User: The target is RuvA, a subunit of the Holliday junction branch migration complex from Gammaproteobacteria. How does this starting minibinder sit on it?

Target: MIARLKGLIWEKMPPNIVILDVGGVGYEIEVPVSTFSMLPKAGESTTLEIQNIVREDASLLYGFYTQAEKEAFRLLIKVSGIGPKSAIVILSGLSVSELYEVISSEDVARLTRVPGIGKKTAERLIVELKDKIKGLSLGIDLFNGQTPMADPTTDAVLALATLGYKQSDAEKMIKKIAQPAMAVDELIKLALQSSMKK

Starting design: SEAEERRELLEQIHELYEKAVTLVYAGSKNARRLKRIAKTMRKLLYSMLDDPAYQAVVEPDRIRQVRYILAQMRIPQ

Computed backbone of the complex, before any changes:
């Protein structure tokens, strides 16, 4: 239920544990080592995306700088034989883009370089993650847009749909502000700005 | 406020970049279009992060986080 925490760094406990002061409550959070190395100094503010994992004898918080890292963690822990600690170790050794690249290229050797990941586990990761990664695109793959050519308007609608707007709402948002020869970045910015006003 | 508007816009463009790149790696049927969008959003994000107007209203840690993502989340070839 805890989705993110914003607070002051209370204590950093190497290699990858941080205590975040949120309104006087100290939350103990385990993060990837790469994330830990980027945390600010004690007394400074940060925001972490949080995954709460409940066990019989513990409630644990895992923290990430970005939603992409948190989603990658969620995918990893769904793989048979991969627990939260192993997933943190994987994300400590591979960025999100590197992880997805390794899966798509079926690079078993690269995965086995991660501490605690043997050949059998690496092969399972590849097989199972391909299926789960494909599931991430189900909603956006229903986007009904035929574009024989690059078209800033339809690309802007797809961009808003990617953010979670229904396609019909995204179409209305773009139509409301579109003018001839607008670039896709202008369309997206103006549509988002227009939706903030009211 | 204009400050809140800038912070929210940065957050949405950043979120769009992350989601677009993720969907390209996920093998979306819209991968070519999502790749175009991601490339454009990447350029826009660098421009926003270097803009004094955004630097004045966005927390330094957040600027560092977004720069970190741009360095680590590469757009596939």
């Amino acid at each position: 239920m805890i989705a993110r925490l914003k607070g002051l760094i209370w204590e950093k406990m190497p290699p990858n544990i941080v205590i975040l002061d949120v309104g006087g409550v100290g939350y103990e959070i385990e993060v990837p080592v790469s994330t830990f190395s980027m945390l600010p100094k004690a007394g400074e503010s940060t925001t972490l995306e949080i995954q709460n994992i409940v066990r019989e004898d513990a409630s644990l918080l895992y923290g990430f700088y970005t939603q992409a890292e948190k989603e990658a963690f969620r995918l990893l822990i769904k793989v048979s034989g991969i627990g939260p600690k192993s997933a943190i170790v994987i994300l400590s050794g591979l960025s999100v883009s590197e992880l997805y690249e390794v899966i798509s290229s079926e690079d078993v050797a690269r995965l086995t370089r991660v501490p605690g990941i043997g050949k059998k586990t690496a092969e399972r990761l590849i097989v199972e993650l391909k299926d789960k990664i494909k599931g991430l695109s189900l909603g956006i793959d229903l986007f009904n847009g035929q574009t024989p050519m690059a078209d800033p308007t339809t690309d802007a609608v797809l961009a808003l749909a990617t953010l979670g707007y229904k396609q019909s709402d995204a179409e209305k948002m773009i139509k409301k502000i579109a003018q001839p020869a607008m670039a896709v970045d202008e369309l997206i910015k103006l549509a988002l700005q227009s939706s903030m006003k009211k | 406020s204009e400050a809140e508007e800038r912070r929210e816009l940065l957050e949405q463009i950043h979120e769009l970049y992350e989601k677009a790149v993720t969907l390209v790696y996920a093998g979306s049927k819209n991968a070519r279009r999502l790749k175009r969008i991601a490339k454009t959003m990447r350029k826009l994000l660098y421009s926003m992060l270097d803009d004094p107007a955004y630097q004045a209203v966005v927390e330094p840690d957040r600027i560092r986080q977004v720069r970190y993502i741009l360095a680590q989340m590469r757009i596939p070839q």

Reply: The binder's first two helices lie against a largely nonpolar target surface that includes Leu158, Ala159, Leu163, Ile188 and Leu192. The end of helix 1 and the following loop reach target Tyr100, Ile133 and Ile140, while helix 4 runs past target Thr46, Tyr65 and Thr66. All structures here are predictions, and the changes in binding are computed from them, not measured. Each mutation is made on the parent, meaning the best design so far.

User: What does glutamine in place of Leu34 do in helix 2?

Reply: It is computed to be neutral, so the parent stays. Leucine rests against target Leu158. Glutamine keeps that contact and adds a hydrogen bond to target Thr162, which may offset the cost of putting a polar group there.

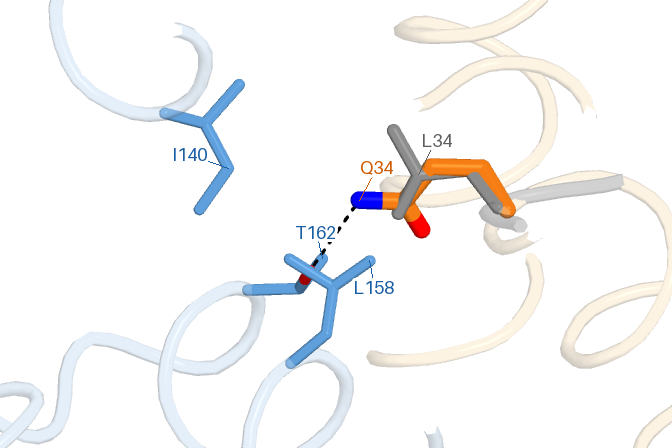
Glutamine (orange) in place of Leu34 (gray), with target Ile140, Leu158 and Thr162 in blue. In every panel, a dashed line is a polar contact in that particular model; the text goes by what most predictions agree on, which may be fewer bonds.

User: And leucine in place of Ala26, near the end of helix 1?

Reply: This too is computed to be neutral and is not kept. Alanine touches target Ile133, and leucine also reaches Tyr100 and Leu136. There seems to be room for a larger side chain, but no clear reward for filling it.

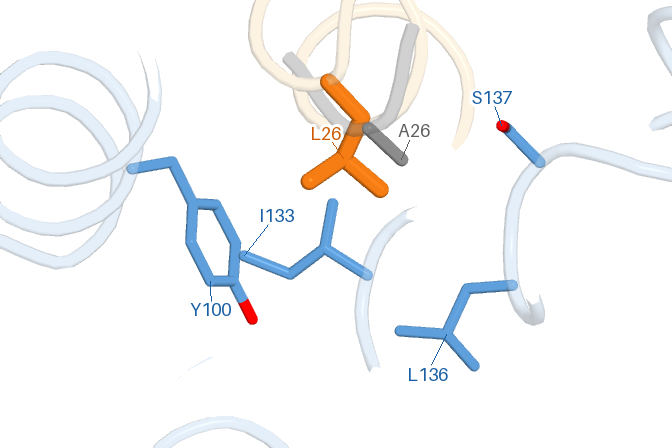
Leucine in place of Ala26, with target Tyr100, Ile133 and Leu136.

User: How about lysine in place of Ile37, in helix 2?

Reply: That mutation is computed to be strongly unfavorable, and isoleucine stays. Ile37 fits against target Asp155, Leu158 and Ala159, whereas the lysine cannot be placed reliably. A charged group probably suits this mostly nonpolar spot poorly, even with an aspartate nearby.

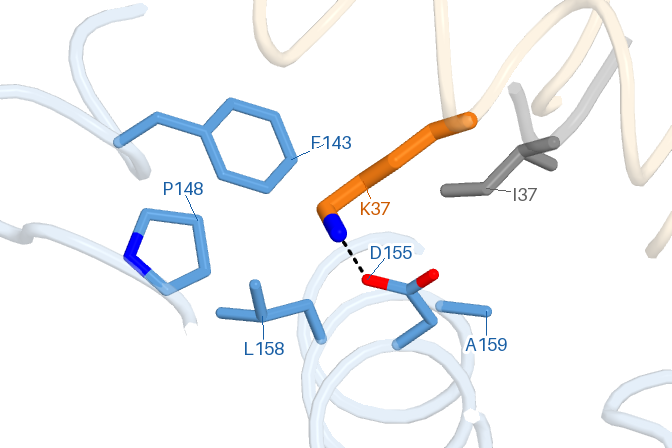
Lysine in place of Ile37, with target Asp155, Leu158 and Ala159.

User: What about methionine in place of Leu23, in helix 1?

Reply: The computed effect is neutral, leaving the parent unchanged. Both side chains lie against target Ser137 and Ile140, and methionine extends to Thr162 as well. One hydrophobic residue apparently stands in for the other.

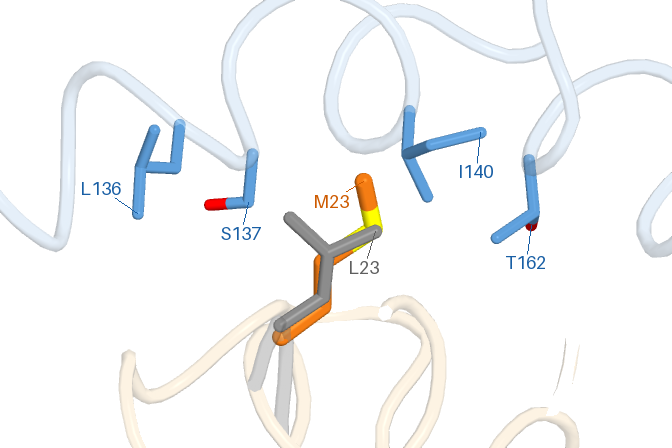
Methionine in place of Leu23, with target Ser137, Ile140 and Thr162.

User: And glutamine in place of Leu16, on the same helix?

Reply: It is computed to be strongly unfavorable and is dropped. Leucine nestles among target Ala159, Thr162, Leu163 and Ile188, while the prediction gives glutamine no dependable position. The likely cost is trading hydrophobic packing for an amide that needs hydrogen-bond partners.

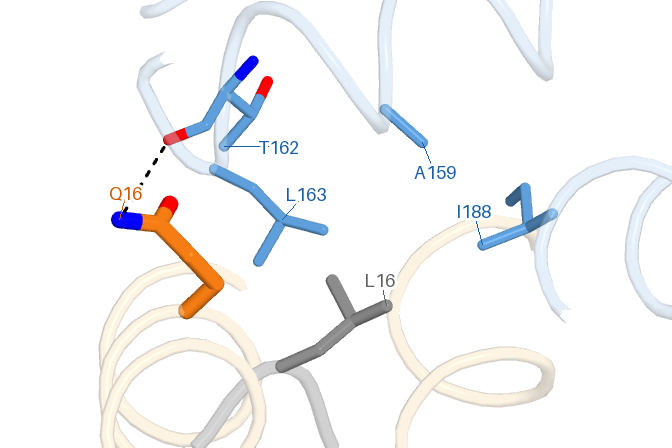
Glutamine in place of Leu16, with target Ala159, Thr162, Leu163 and Ile188.

User: How does valine in place of Asn30 fare, in the loop before helix 2?

Reply: The change is computed to be neutral, so asparagine remains. Asn30 hydrogen-bonds to the backbone of target Ile140 and touches Leu158. Valine gives up that bond but contacts target Ile140, Phe143, Asn144 and Leu158, plausibly an even exchange.

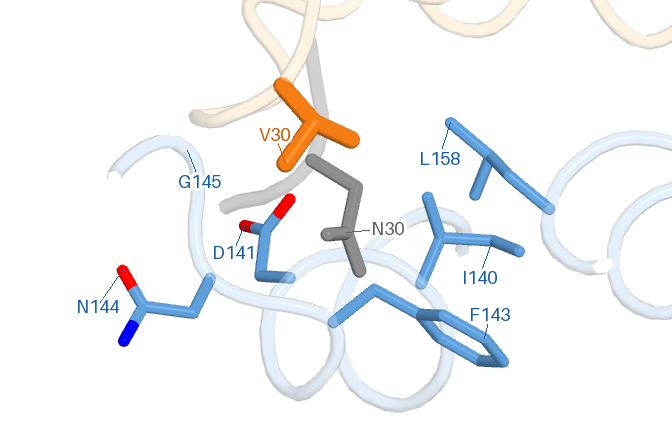
Valine in place of Asn30, with target Ile140, Phe143, Asn144 and Leu158.

User: What happens with glutamate in place of Ile37?

Reply: Glutamate is computed to be strongly unfavorable and is not kept. Of isoleucine's contacts with target Asp155, Leu158 and Ala159, only the last survives, and binder Asn30 loses its hold on target Ile140 and Leu158. Both charges fare badly here, suggesting a need for nonpolar packing.

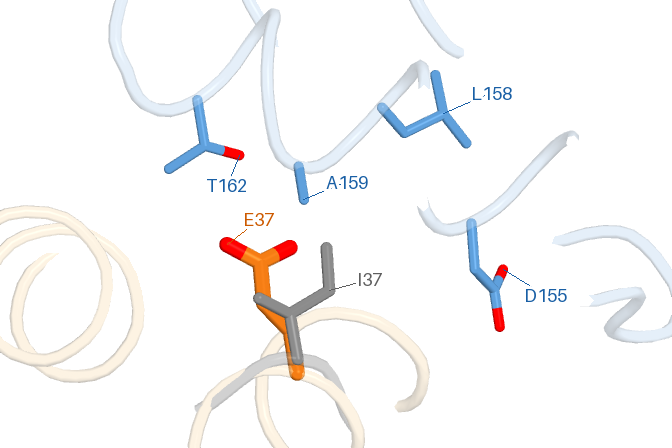
Glutamate in place of Ile37, with target Asp155, Leu158 and Ala159.

User: And isoleucine in place of Thr22, in helix 1?

Reply: This mutation is computed to be favorable, and the design becomes the parent. Threonine only grazes target Tyr100 and Leu136, whereas isoleucine settles against Tyr100. A larger nonpolar side chain probably covers that aromatic ring better. Elsewhere, binder Leu9 picks up a contact with target Lys189.

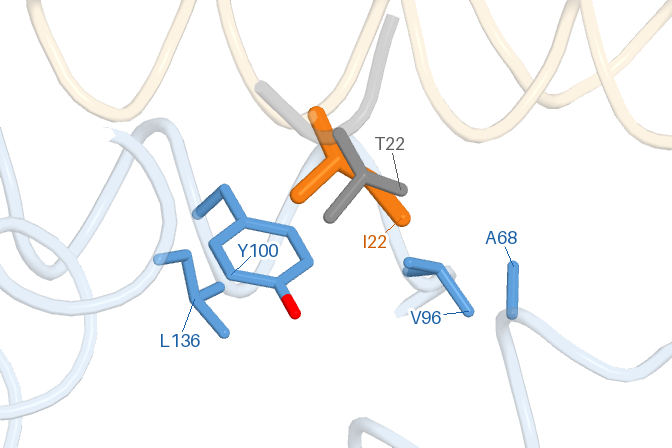
Isoleucine in place of Thr22, with target Ala68, Tyr100 and Leu136.

User: What does asparagine in place of Asp61 do in helix 4?

Reply: It is computed to be neutral, so aspartate stays. Both residues touch target Pro40 and hydrogen-bond to Thr46. Asparagine adds a bond to the backbone of target Ser45, while binder Gln65 loses one to the backbone of target Thr47. The charge itself seems dispensable.

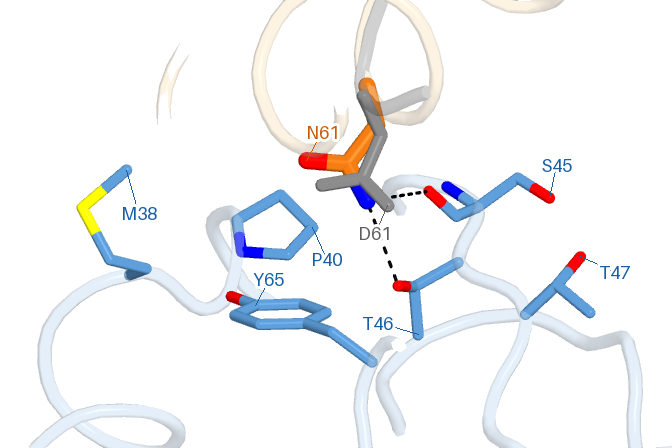
Asparagine in place of Asp61, with target Pro40, Ser45 and Thr46.

User: How about tyrosine in place of Glu59, in the loop just before?

Reply: That swap is computed to be unfavorable and is set aside. Glutamate forms a salt bridge with target Lys6. Tyrosine merely leans on the lysine, which probably cannot make up for the lost charge pairing.

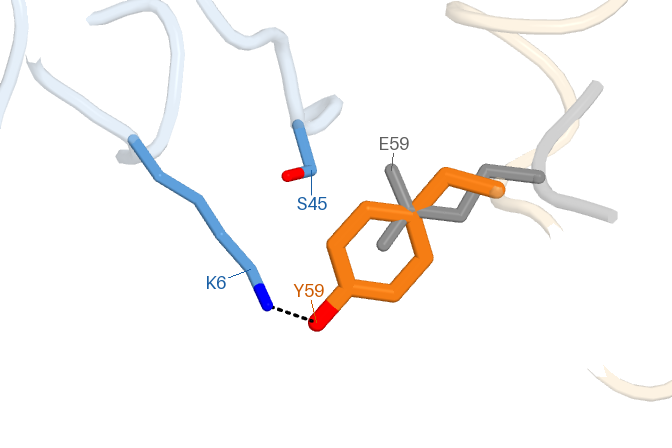
Tyrosine in place of Glu59, with target Lys6 and Ser45.

User: And valine in place of Ala26?

Reply: Like leucine, valine is computed to be neutral, and alanine remains. It touches target Ile133 just as alanine does, again suggesting that modest extra bulk matters little here.

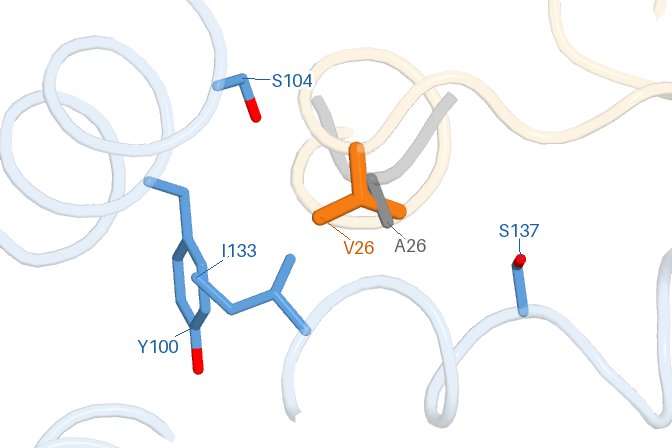
Valine in place of Ala26, with target Tyr100, Ile133 and Ser137.

User: What about leucine in place of Met73, in the loop after helix 4?

Reply: Leucine is computed to be favorable and joins Ile22 in the parent. The old and new side chains both rest on target Val96, so the contacts do not explain the gain. Possibly the less flexible leucine costs less to hold in position.

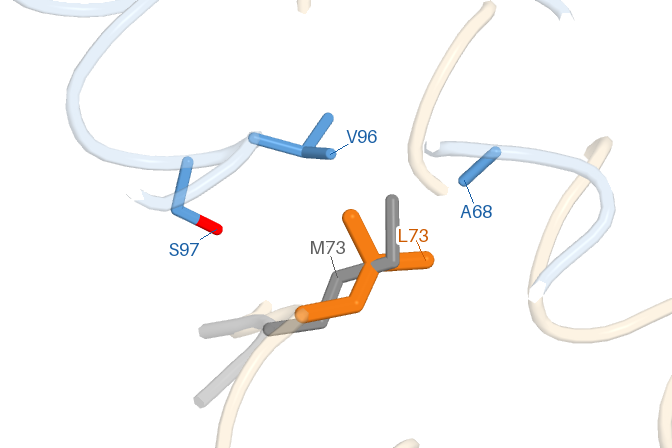
Leucine in place of Met73, with target Ala68, Val96 and Ser97.

User: How does methionine in place of Glu5 fare, early in helix 1?

Reply: Its computed effect is neutral, and it is not carried forward. Glutamate lies against target Met196, and methionine also meets Gln193 and Lys197, while binder Gln65 loses a hydrogen bond to target Thr46. Wider contact at this end seems to add little.

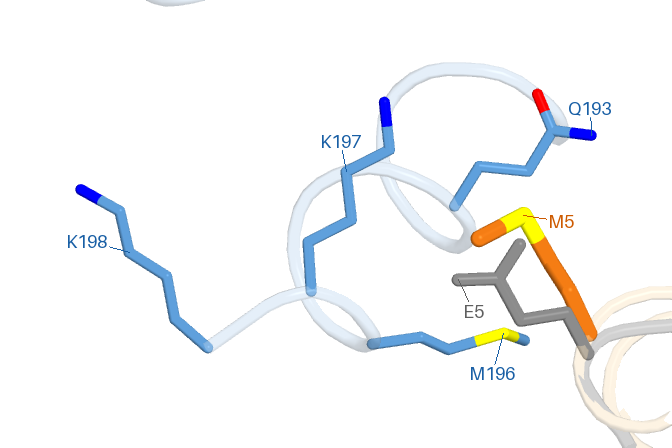
Methionine in place of Glu5, with target Gln193, Met196 and Lys197.

User: And tyrosine in place of Ile37?

Reply: Tyrosine is computed to be unfavorable, so the parent stands. It retains isoleucine's contacts with target Leu158 and Ala159 and hydrogen-bonds to Thr162, but no longer touches Asp155. Together with lysine and glutamate, this suggests a site suited to a compact side chain without a polar tip.

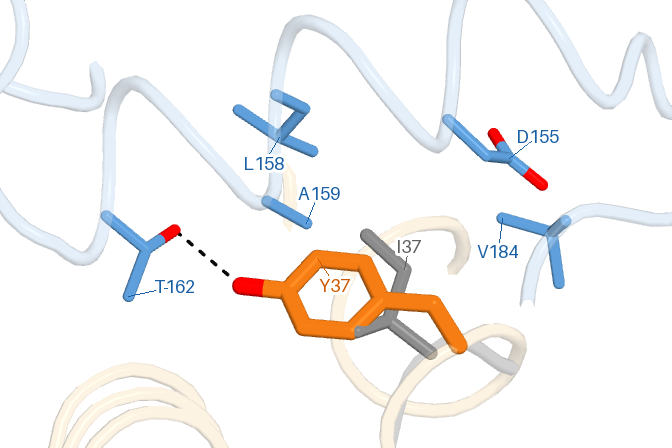
Tyrosine in place of Ile37, with target Asp155, Leu158, Ala159 and Thr162.

User: What does tyrosine in place of Asn30 do?

Reply: It is computed to be unfavorable and is dropped. Tyrosine exchanges asparagine's bond to the backbone of target Ile140 for bonds to the backbones of Phe143 and Gly145, and lies against Phe143 and Leu158. These contacts do not account for the decline. Since valine is tolerated, the ring may be too bulky for this loop.

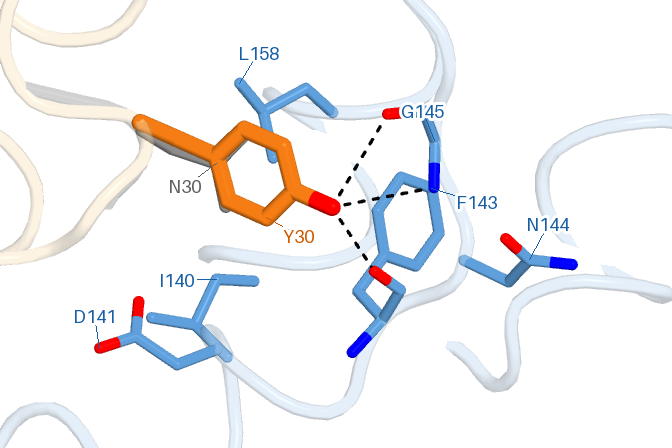
Tyrosine in place of Asn30, with target Ile140, Phe143, Gly145 and Leu158.

User: How about serine in place of Ile69, in helix 4?

Reply: Serine is computed to be favorable, making this design the parent. It touches target Thr66, as isoleucine does. The new contacts lie elsewhere: binder Tyr68 hydrogen-bonds to target Glu69, and binder Arg33 to the side chain and backbone of target Thr154. A smaller residue may let the binder settle differently, though the link is uncertain.

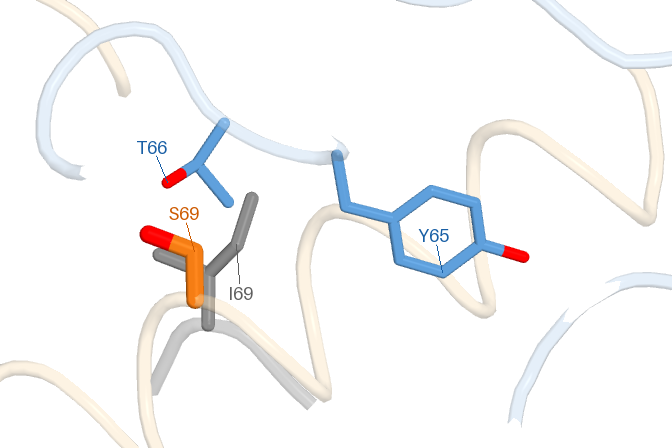
Serine in place of Ile69, with target Tyr65 and Thr66.

User: And histidine in place of Glu18, in helix 1?

Reply: The mutation is computed to be neutral, so glutamate stays. Glu18 touches target Ala68 and hydrogen-bonds to its backbone. Histidine contacts target Gln67, Ala68 and Glu71 and bonds to Glu71 instead. Binder Arg33 and Gln65 lose hydrogen bonds, perhaps cancelling any local benefit.

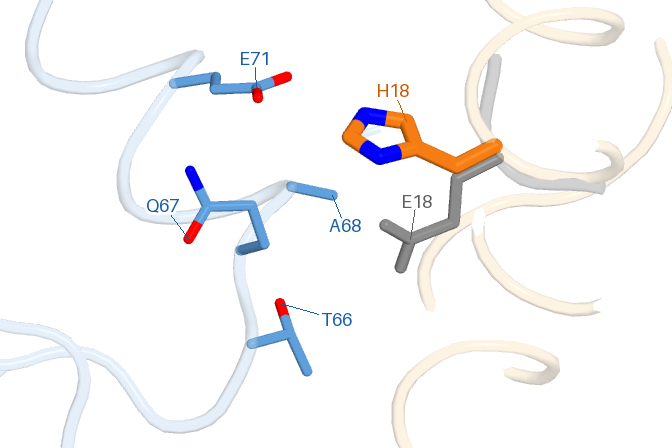
Histidine in place of Glu18, with target Gln67, Ala68 and Glu71.

User: What happens with glutamine in place of Met41, in helix 2?

Reply: It is computed to be neutral, and the parent is retained. Methionine sits against target Asp185 and Ile188, which glutamine hardly reaches. Binder Arg33 and Thr40 also lose some contacts, so it is unclear why the change costs so little.

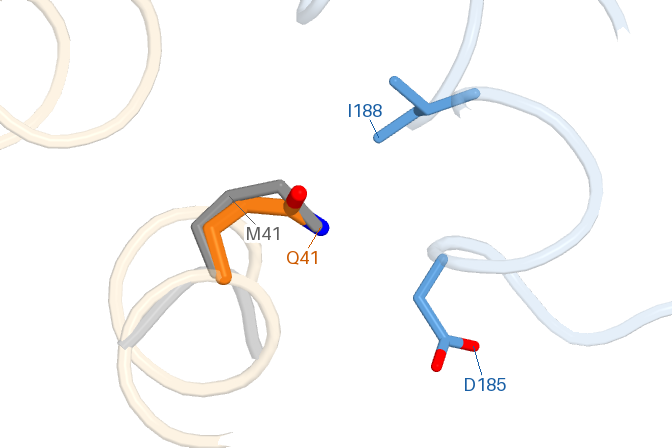
Glutamine in place of Met41, with target Asp185 and Ile188.

User: Which design comes out best overall?

Reply: It is the one with isoleucine in place of Thr22, serine in place of Ile69 and leucine in place of Met73. Against the start, the combination is computed to be strongly favorable, and its interface is predicted with confidence.

Final design: SEAEERRELLEQIHELYEKAVILVYAGSKNARRLKRIAKTMRKLLYSMLDDPAYQAVVEPDRIRQVRYSLAQLRIPQ

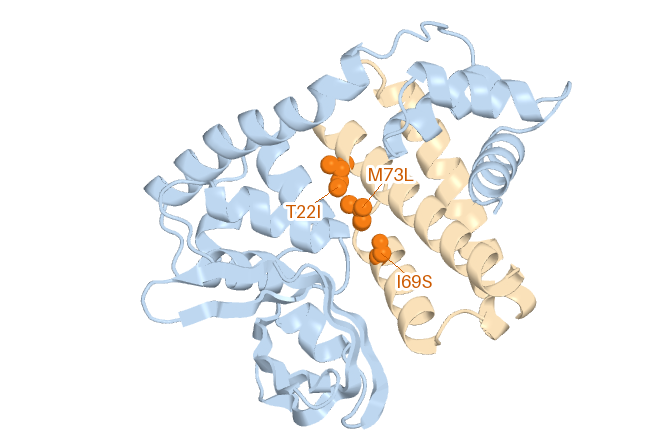
The final complex, with the target pale blue, the binder pale orange, and binder Ile22, Ser69 and Leu73 as orange spheres.

User: So what does this target want from a binder?

Reply: The predictions favor an aliphatic core, with binder Leu16 and Ile37 on the target surface formed by Leu158, Ala159, Leu163 and Ile188. They also favor isoleucine at binder position 22 against target Tyr100, leucine at 73 against target Val96, and a small serine at 69 beside target Thr66.

Around these, binder Glu59 pairs with target Lys6 and is preferred to tyrosine. Binder Arg33 and Arg36 form modelled salt bridges with target Asp155, though no mutation tests them. Binder positions 5, 18, 23, 26, 34, 41 and 61 accept the replacements tried with little computed change.

The predictions argue against glutamine at binder position 16, either charge at 37, and a bulky tyrosine at 30, 37 or 59. Extra contacts alone often leave predicted binding no better, so matching each side chain's size and polarity to its site appears to be the more useful guide.